# Engineering a nanobody against a HIT domain-containing protein

The target was a HIT domain-containing protein from Lactobacillaceae, possibly a single domain of it: MTTSKQTNCPFCDKPANEILLSNYLAVAFNDIHPMAPGHMLIVPRRHCQTLFDATPEEQHAMMDLLSQAKQSLDVQLHPRGYQVFSHVGQIAGQRVDHAHIHLVPVA

The starting binder was a nanobody of 116 residues: QVQLQESGGGLVQAGGSLRLSCVASGRSISNDYMVWFRQAPGKERKFVAAIEGGRTHYAESVKGRFTISRDNAKNTVHLQMNSLKPEDTAVYYCHSEDPATNEDYWGKGTQVTVSS

Co-folded model of the target and the binder:
Amino acid sequence: MTTSKQTNCPFCDKPANEILLSNYLAVAFNDIHPMAPGHMLIVPRRHCQTLFDATPEEQHAMMDLLSQAKQSLDVQLHPRGYQVFSHVGQIAGQRVDHAHIHLVPVA
Amino acid sequence: QVQLQESGGGLVQAGGSLRLSCVASGRSISNDYMVWFRQAPGKERKFVAAIEGGRTHYAESVKGRFTISRDNAKNTVHLQMNSLKPEDTAVYYCHSEDPATNEDYWGKGTQVTVSS
């Protein structure tokens, strides 16, 4: 059942006023412990644990939103580059059990 | 208080067509991300089609056969389903996502059965 959200998940519970960008299957917001100014997370609306648990359509929606987020940060911060990554599994550094992609501007 | 009501499902032969409707009450859906999902018996609910701000998106399995549209005057979203196949058999759910509040709403679903 894809009720899309799960209680006690900080990404499912993200208030609308903290959502910076959204589309039909994904949202984006600031990382609360940013590696750099403008560090954003892109996550599927449905609670799924890793990027690989997202459906192809959810992954596509996340990539569309990642591109929008990058364009927004280009205008705001003019970074020289970006790191884009996802940690899959606790051993790889995943700390929240809701799939997310990190978008980190590099000055 | 907010309700989504699907209609237009039924039994149809392979190759046939159906038109689903999702009527919203309790709020306007004109600015929502409107999505159709479907769920076959024993399977997870899967994305079918979406409409947002005039852009449309389709699952690969339905592309070219299904068309999503919105009628804001009637607070309604449609799914035109052509060239139906037995694998399209499922309960079809209408879903709305309110971008202003991050609230979402689900319909109760309508059964589509495609016989070979």

Residues are numbered sequentially along each chain, not by an antibody convention. Every structure and outcome described here was computed, and none was measured in a laboratory.

The site centered on target S22 and N23, in a strand, and Y24 and L25, in the adjoining loop. Binder Y33 in CDR1, F47 in the framework, and A50, E52 and H57 in CDR2 gathered around target Y24. In CDR3, binder E97 formed a salt bridge with target R45, while binder N102 reached target K14, A16 and R45. Each variant was compared with the baseline, the best design up to that point.

## 1. E52→F and N102→Q

With E52→F and N102→Q, binding was predicted to be far poorer, and the starting design remained the baseline. Binder E52 had hydrogen-bonded to the backbone of target Y24, and binder N102 to target R45 and the K14 backbone. Phenylalanine's side chain cannot make such bonds, and glutamine holds its amide farther out than asparagine does. The variant could not be placed reliably on the target, and neither mutation could be blamed alone.

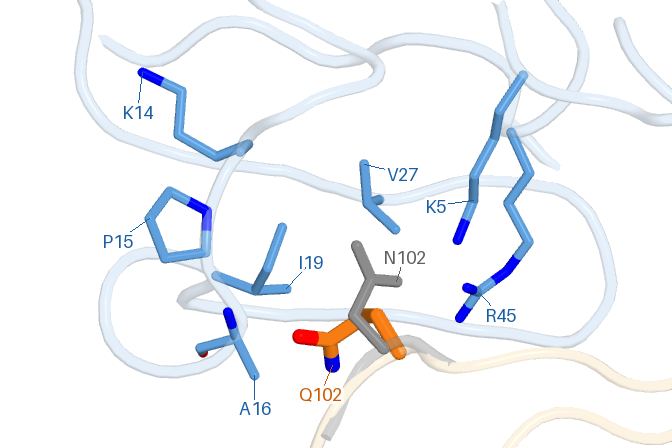
N102→Q, with the variant laid onto the earlier pose, showing the old side chain in gray, the new in orange, and target residues including K14, A16 and R45 in blue. Here and below, any dashes link polar atoms that lie close in one sampled model; a bond that most other predictions lack is treated as absent in the text.

## 2. D104→E

D104→E gave what was likely a poorer binder than the baseline, and was not kept. In CDR3, D104 had only grazed target S4 and K5, whereas the longer glutamate formed a salt bridge with target R45. The framework gained contacts too, but binder Y33 lost a hydrogen bond to target S22 and its packing against Y24 and R45. Those central losses may have outweighed the gains.

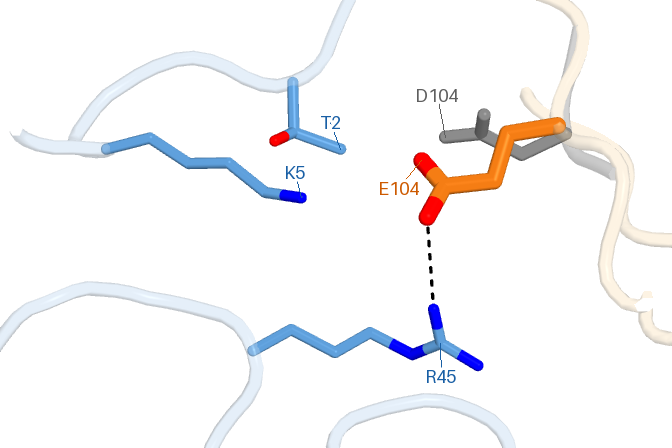
D104→E near target T2, K5 and R45, with the old binder laid onto the new pose.

## 3. E97→Y

For E97→Y, binding was expected to rise, and the variant became the baseline. Tyrosine gave up the salt bridge to target R45 but still lay against that residue. Binder W106 gained contact with target M1, while binder Y33 lost its packing, and N102 its hydrogen bond, with target R45. Arginine offers a flat head and an aliphatic stem as well as a charge, so a neutral packing partner may have suited it better here.

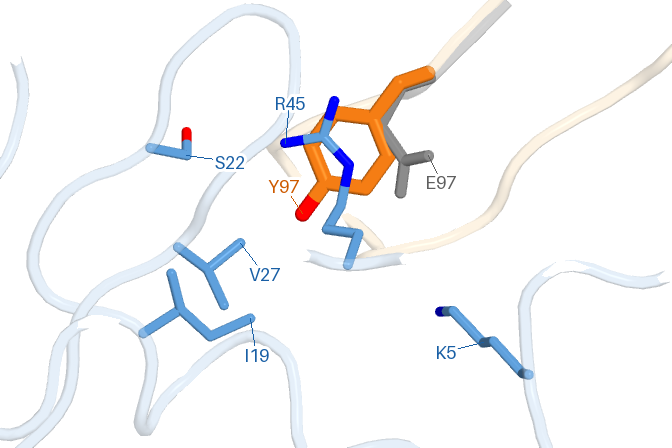
E97→Y among target residues including I19, S22 and R45.

## 4. H57→F

In predicted binding, the H57→F variant fell far short of the baseline, and it was discarded. Phenylalanine rested on target Y24 as histidine had, but binder E52 lost its packing against that tyrosine. This small difference hardly explained so large a decline. The position may have needed histidine's smaller, more polar ring.

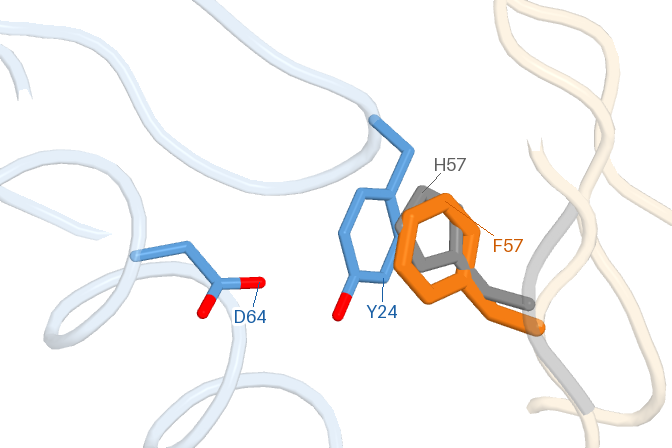
H57→F beside target Y24 and D64.

## 5. A59→L and P99→K

With A59→L and P99→K, binding was likely to be much poorer, and neither was retained. Binder residue 59, in CDR2, only brushed target E57 before and after. In CDR3, P99 had lightly touched target S22, and lysine found no lasting partner. The pose shifted, and despite gains elsewhere, binder Y33 and E52 lost contacts along target S22 to Y24. Removing proline may have loosened CDR3, but its effect was not separated from leucine's.

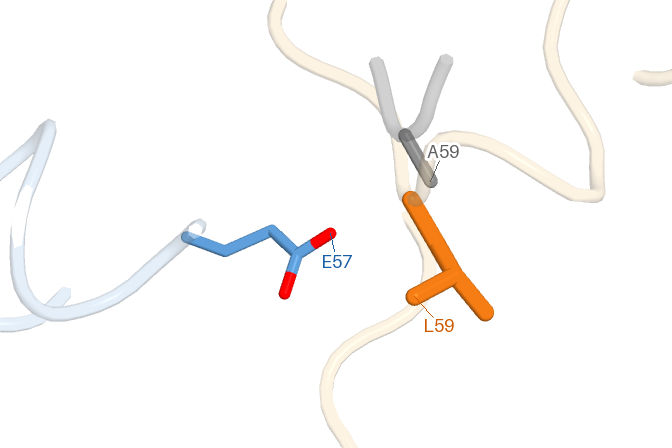
A59→L beside target E57.

## 6. D104→E

D104→E, now in a binder carrying Y97, was predicted to improve on the baseline and was carried forward. Aspartate had hydrogen-bonded to target S4 in this background, while glutamate only skimmed S4, K5 and R45. Binder Y97 gained packing against target S22, and the backbone of binder N102 lost a hydrogen bond to target K5.

These contacts did not readily explain the gain. Yet the same mutation had been unfavorable in variant 2, so its value depended on residue 97. Perhaps E97 and E104 had competed for target R45.

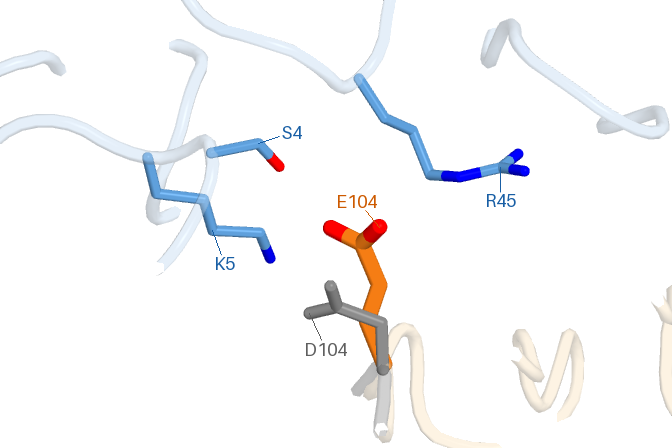
D104→E with target S4, K5 and R45.

## 7. Y33→V and Y97→I

For Y33→V with Y97→I, computed binding rose, and both joined E104 in the baseline. Binder Y33 had spanned target S22 to Y24 and hydrogen-bonded to S22, whereas valine touched only Y24. Binder I97 kept the contact with target R45 but not that with S22.

Elsewhere, binder V35 met target Y24, binder F37 met target L25, and the binder's own R45 met target M1. Binder E52 lost its hold on target Y24, and binder N102 its bond to the target K14 backbone. The smaller, branched side chains may have let the surrounding nonpolar surface settle closer, although neither mutation could be credited alone.

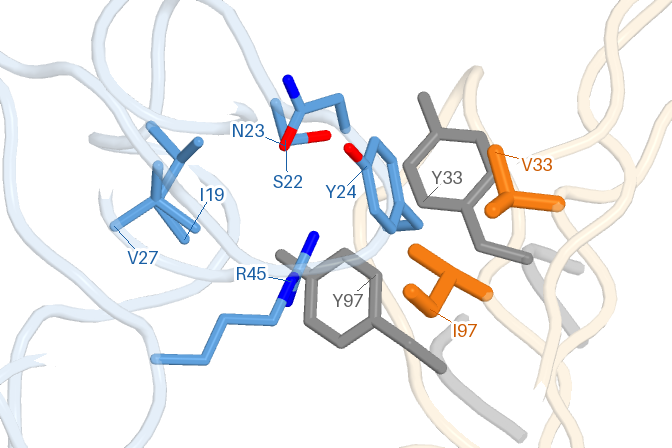
Y33→V and Y97→I among target residues including S22, N23, Y24 and R45.

## 8. E52→Y

The E52→Y variant underperformed the baseline in modelled binding and was set aside. Binder E52 had leaned against target N23, but tyrosine made no persistent contact with the target. A bulky, rigid ring was perhaps unable to occupy the place of the flexible glutamate.

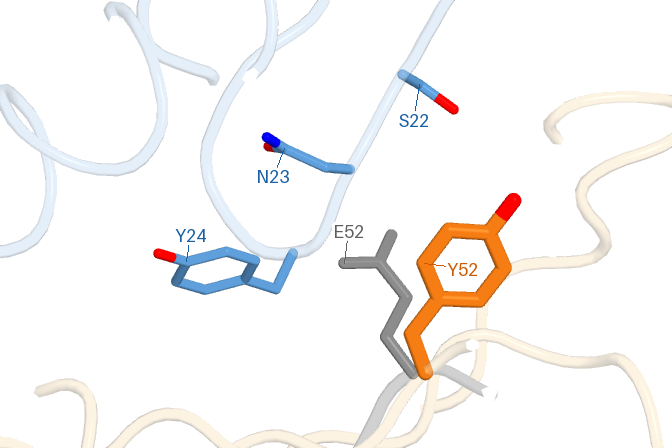
E52→Y near target S22, N23 and Y24.

## 9. A59→K

With A59→K, binding was likely to be comparable, and the baseline stood. Like alanine, lysine scarcely reached target E57, and no salt bridge formed despite the opposite charges. Binder R45 lost its packing against target M1 at no evident cost.

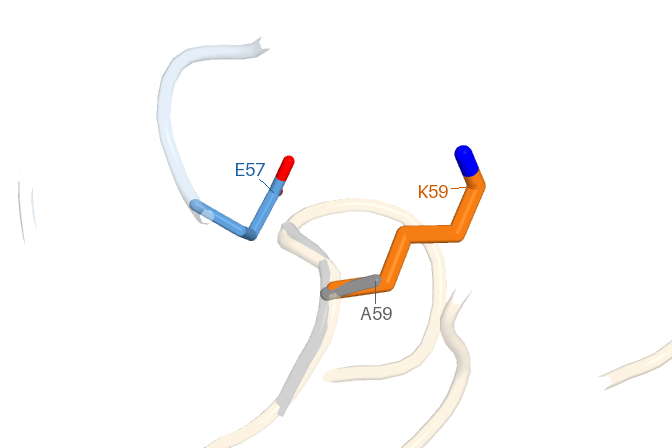
A59→K beside target E57.

## 10. Y58→F

Y58→F gave a binder predicted to be on par with the baseline, and was not adopted. Either ring at this CDR2 position made only glancing contact with target E57, suggesting that the hydroxyl contributed little. Binder R45 and W106 lost their packing against target M1 and T3, respectively, so these contacts with the target's N terminus appeared dispensable.

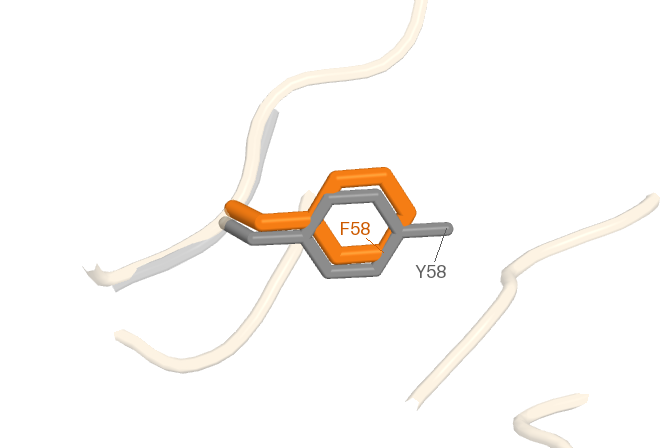
Y58→F, with no target residue close enough to be drawn.

## 11. V33→L

For V33→L, binding was expected to fall, and valine stayed. Leucine lay against target N23 instead of Y24, and binder E52 lost its own contact with N23. Both side chains are hydrophobic, so shape was the likely cause: the longer leucine seemed to miss the target's ring and displace a neighbor.

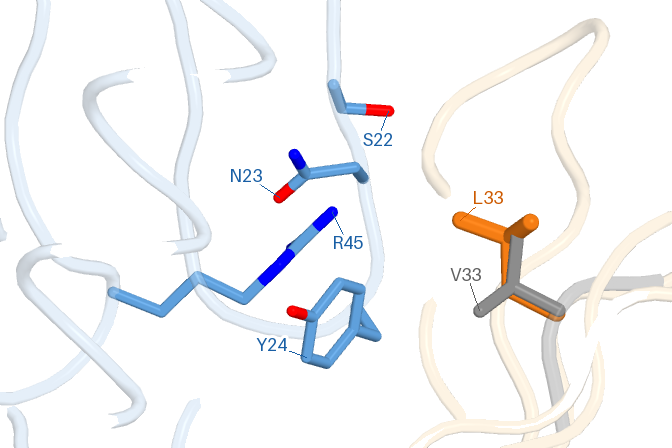
V33→L with target S22, N23, Y24 and R45.

## 12. H57→W and T101→L

The variant with H57→W and T101→L was predicted to bind far more weakly than the baseline, and was dropped. Tryptophan preserved contact with target Y24, while binder residue 101 stayed at the fringe of target A16. Binder I97 gained contact with target Y24, and binder E52 lost target N23. The result echoed variant 4, in which a larger ring also replaced H57, but a contribution from T101→L could not be excluded.

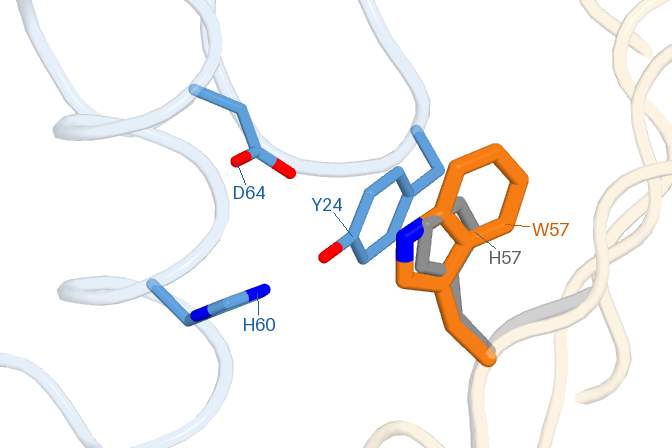
H57→W with target Y24, H60 and D64.

## 13. N102→R

With N102→R, binding was likely to be poorer, and the baseline was unchanged. Binder N102 had nestled against target A16 and I19, hydrogen-bonding to their backbones and to S22. Arginine kept the packing but bonded instead to the backbone of target L20, and binder E104 lost a salt bridge that it made with target K5 in this baseline. Arginine was probably too long to reproduce the short amide's bonding pattern.

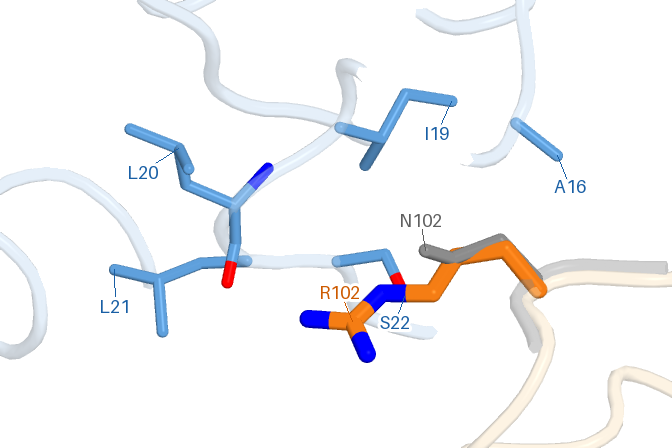
N102→R with target A16 and I19 through S22.

## 14. N102→V

N102→V yielded a binder predicted to be weaker than the baseline, and was rejected. Valine touched only target I19, and the hydrogen bonds to A16, I19 and S22 vanished. Binder I97 also lost contact with target R45, and binder E104 its salt bridge to target K5. Because valine is close to asparagine in size, the missing polar group was a plausible cause.

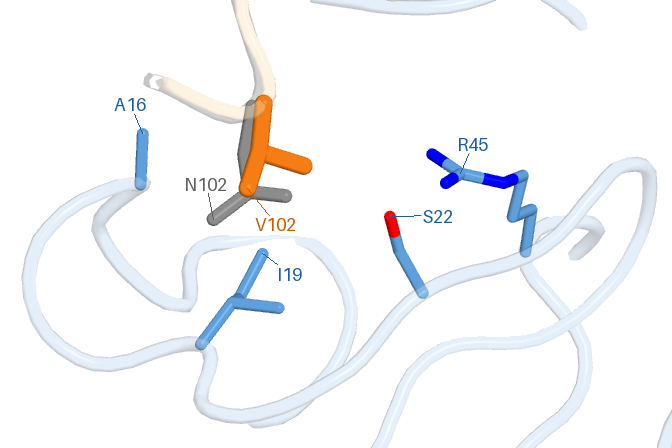
N102→V with target A16, I19, S22 and R45.

## 15. N102→Y

For N102→Y, modelled binding fell, and asparagine was retained. The ring spread across target I19, L20, L21 and S22, and tyrosine hydrogen-bonded to the L20 backbone. Asparagine's bonds were lost, as was the salt bridge from binder E104 to target K5. Broader packing apparently could not compensate.

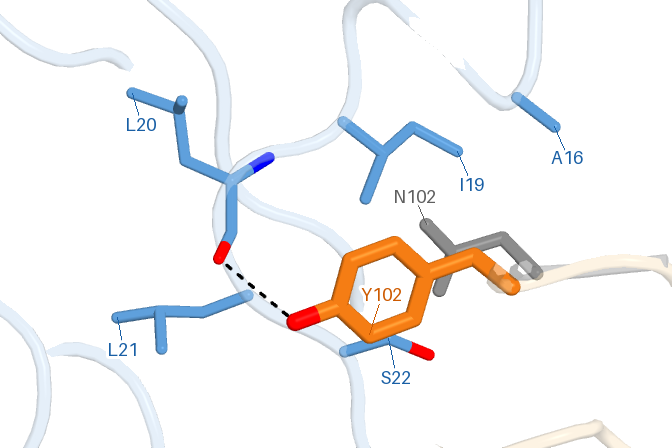
N102→Y with target A16 and I19 through S22.

## 16. N102→I

The N102→I variant trailed the baseline in predicted binding and was not kept. Isoleucine rested against target I19 and S22 but made none of asparagine's hydrogen bonds. This time the salt bridge from binder E104 to target K5 survived, which pointed to those hydrogen bonds as the loss shared by the single mutations at position 102.

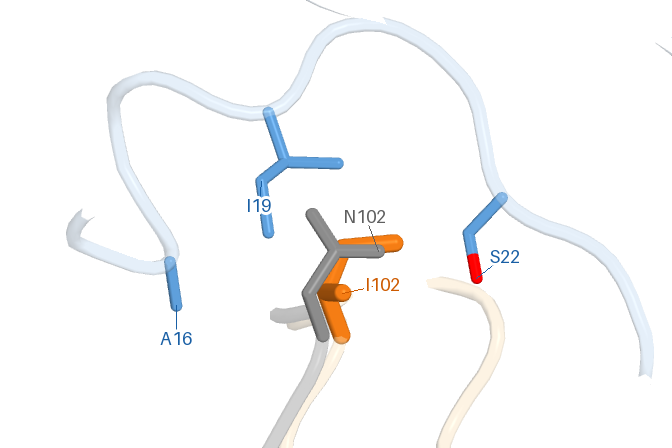
N102→I with target A16, I19 and S22.

## 17. A59→I

With A59→I, binding was expected to be comparable, so alanine remained. Isoleucine made fuller contact with target E57 than alanine had, but binder E104 lost its salt bridge to target K5 and binder W106 its contact with target T3. The changes may have offset one another, or each may have mattered little.

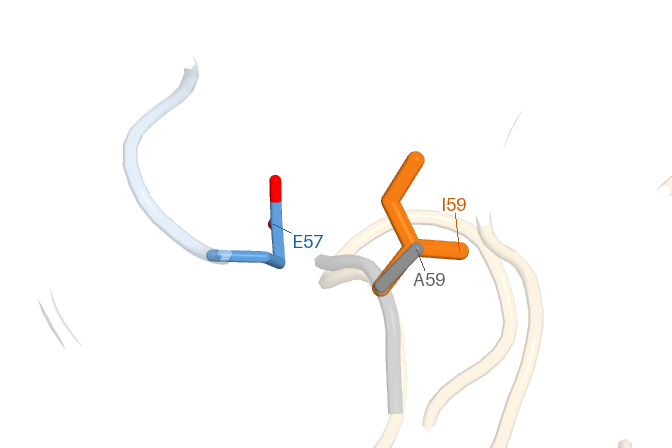
A59→I beside target E57.

## 18. A50→L

A50→L gave what was likely a far poorer binder than the baseline, and was discarded. Binder A50 had sat directly against target Y24, and with leucine no dependable arrangement of the complex emerged. Alanine's methyl group probably left room for the target's ring, room that the larger side chain took away.

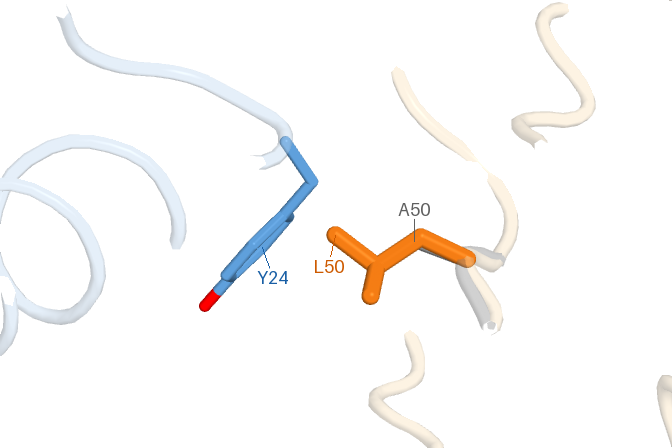
A50→L near target Y24, with the variant laid onto the earlier pose.

## The final design

The best design was variant 7, which carried Y33→V, E97→I (by way of tyrosine) and D104→E: QVQLQESGGGLVQAGGSLRLSCVASGRSISNDVMVWFRQAPGKERKFVAAIEGGRTHYAESVKGRFTISRDNAKNTVHLQMNSLKPEDTAVYYCHSIDPATNEEYWGKGTQVTVSS

It was predicted to bind far better than the starting nanobody, and its interface was modelled with confidence.

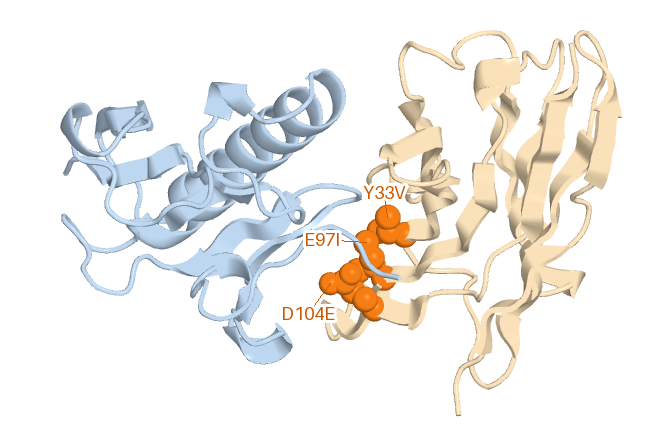
The whole final complex, with the target in pale blue, the binder in pale orange and the side chains that differ from the start as orange spheres.

## What this target wants from a binder

The predictions favored a close fit around target Y24 and L25, supplied by binder V33, V35, F37, F47, A50 and H57. Valine was preferred to leucine at 33, a small side chain at 50, and histidine to a larger ring at 57. Beside this patch, glutamate at binder position 52 suited target N23 better than tyrosine did.

In CDR3, they favored a neutral packing residue at 97 against target R45, and asparagine at 102 to hydrogen-bond with target S22 and the backbones of A16 and I19. Binder E104, which ultimately formed salt bridges with target K5 and R45, helped only after binder E97 had been replaced. In the framework, binder E44 paired with target R46, although its importance was not tested.

Single mutations at binder positions 58 and 59 made little predicted difference. The changes to avoid, according to the predictions, were added bulk around target Y24 and the exchange of binder N102's hydrogen bonds for packing or longer reach.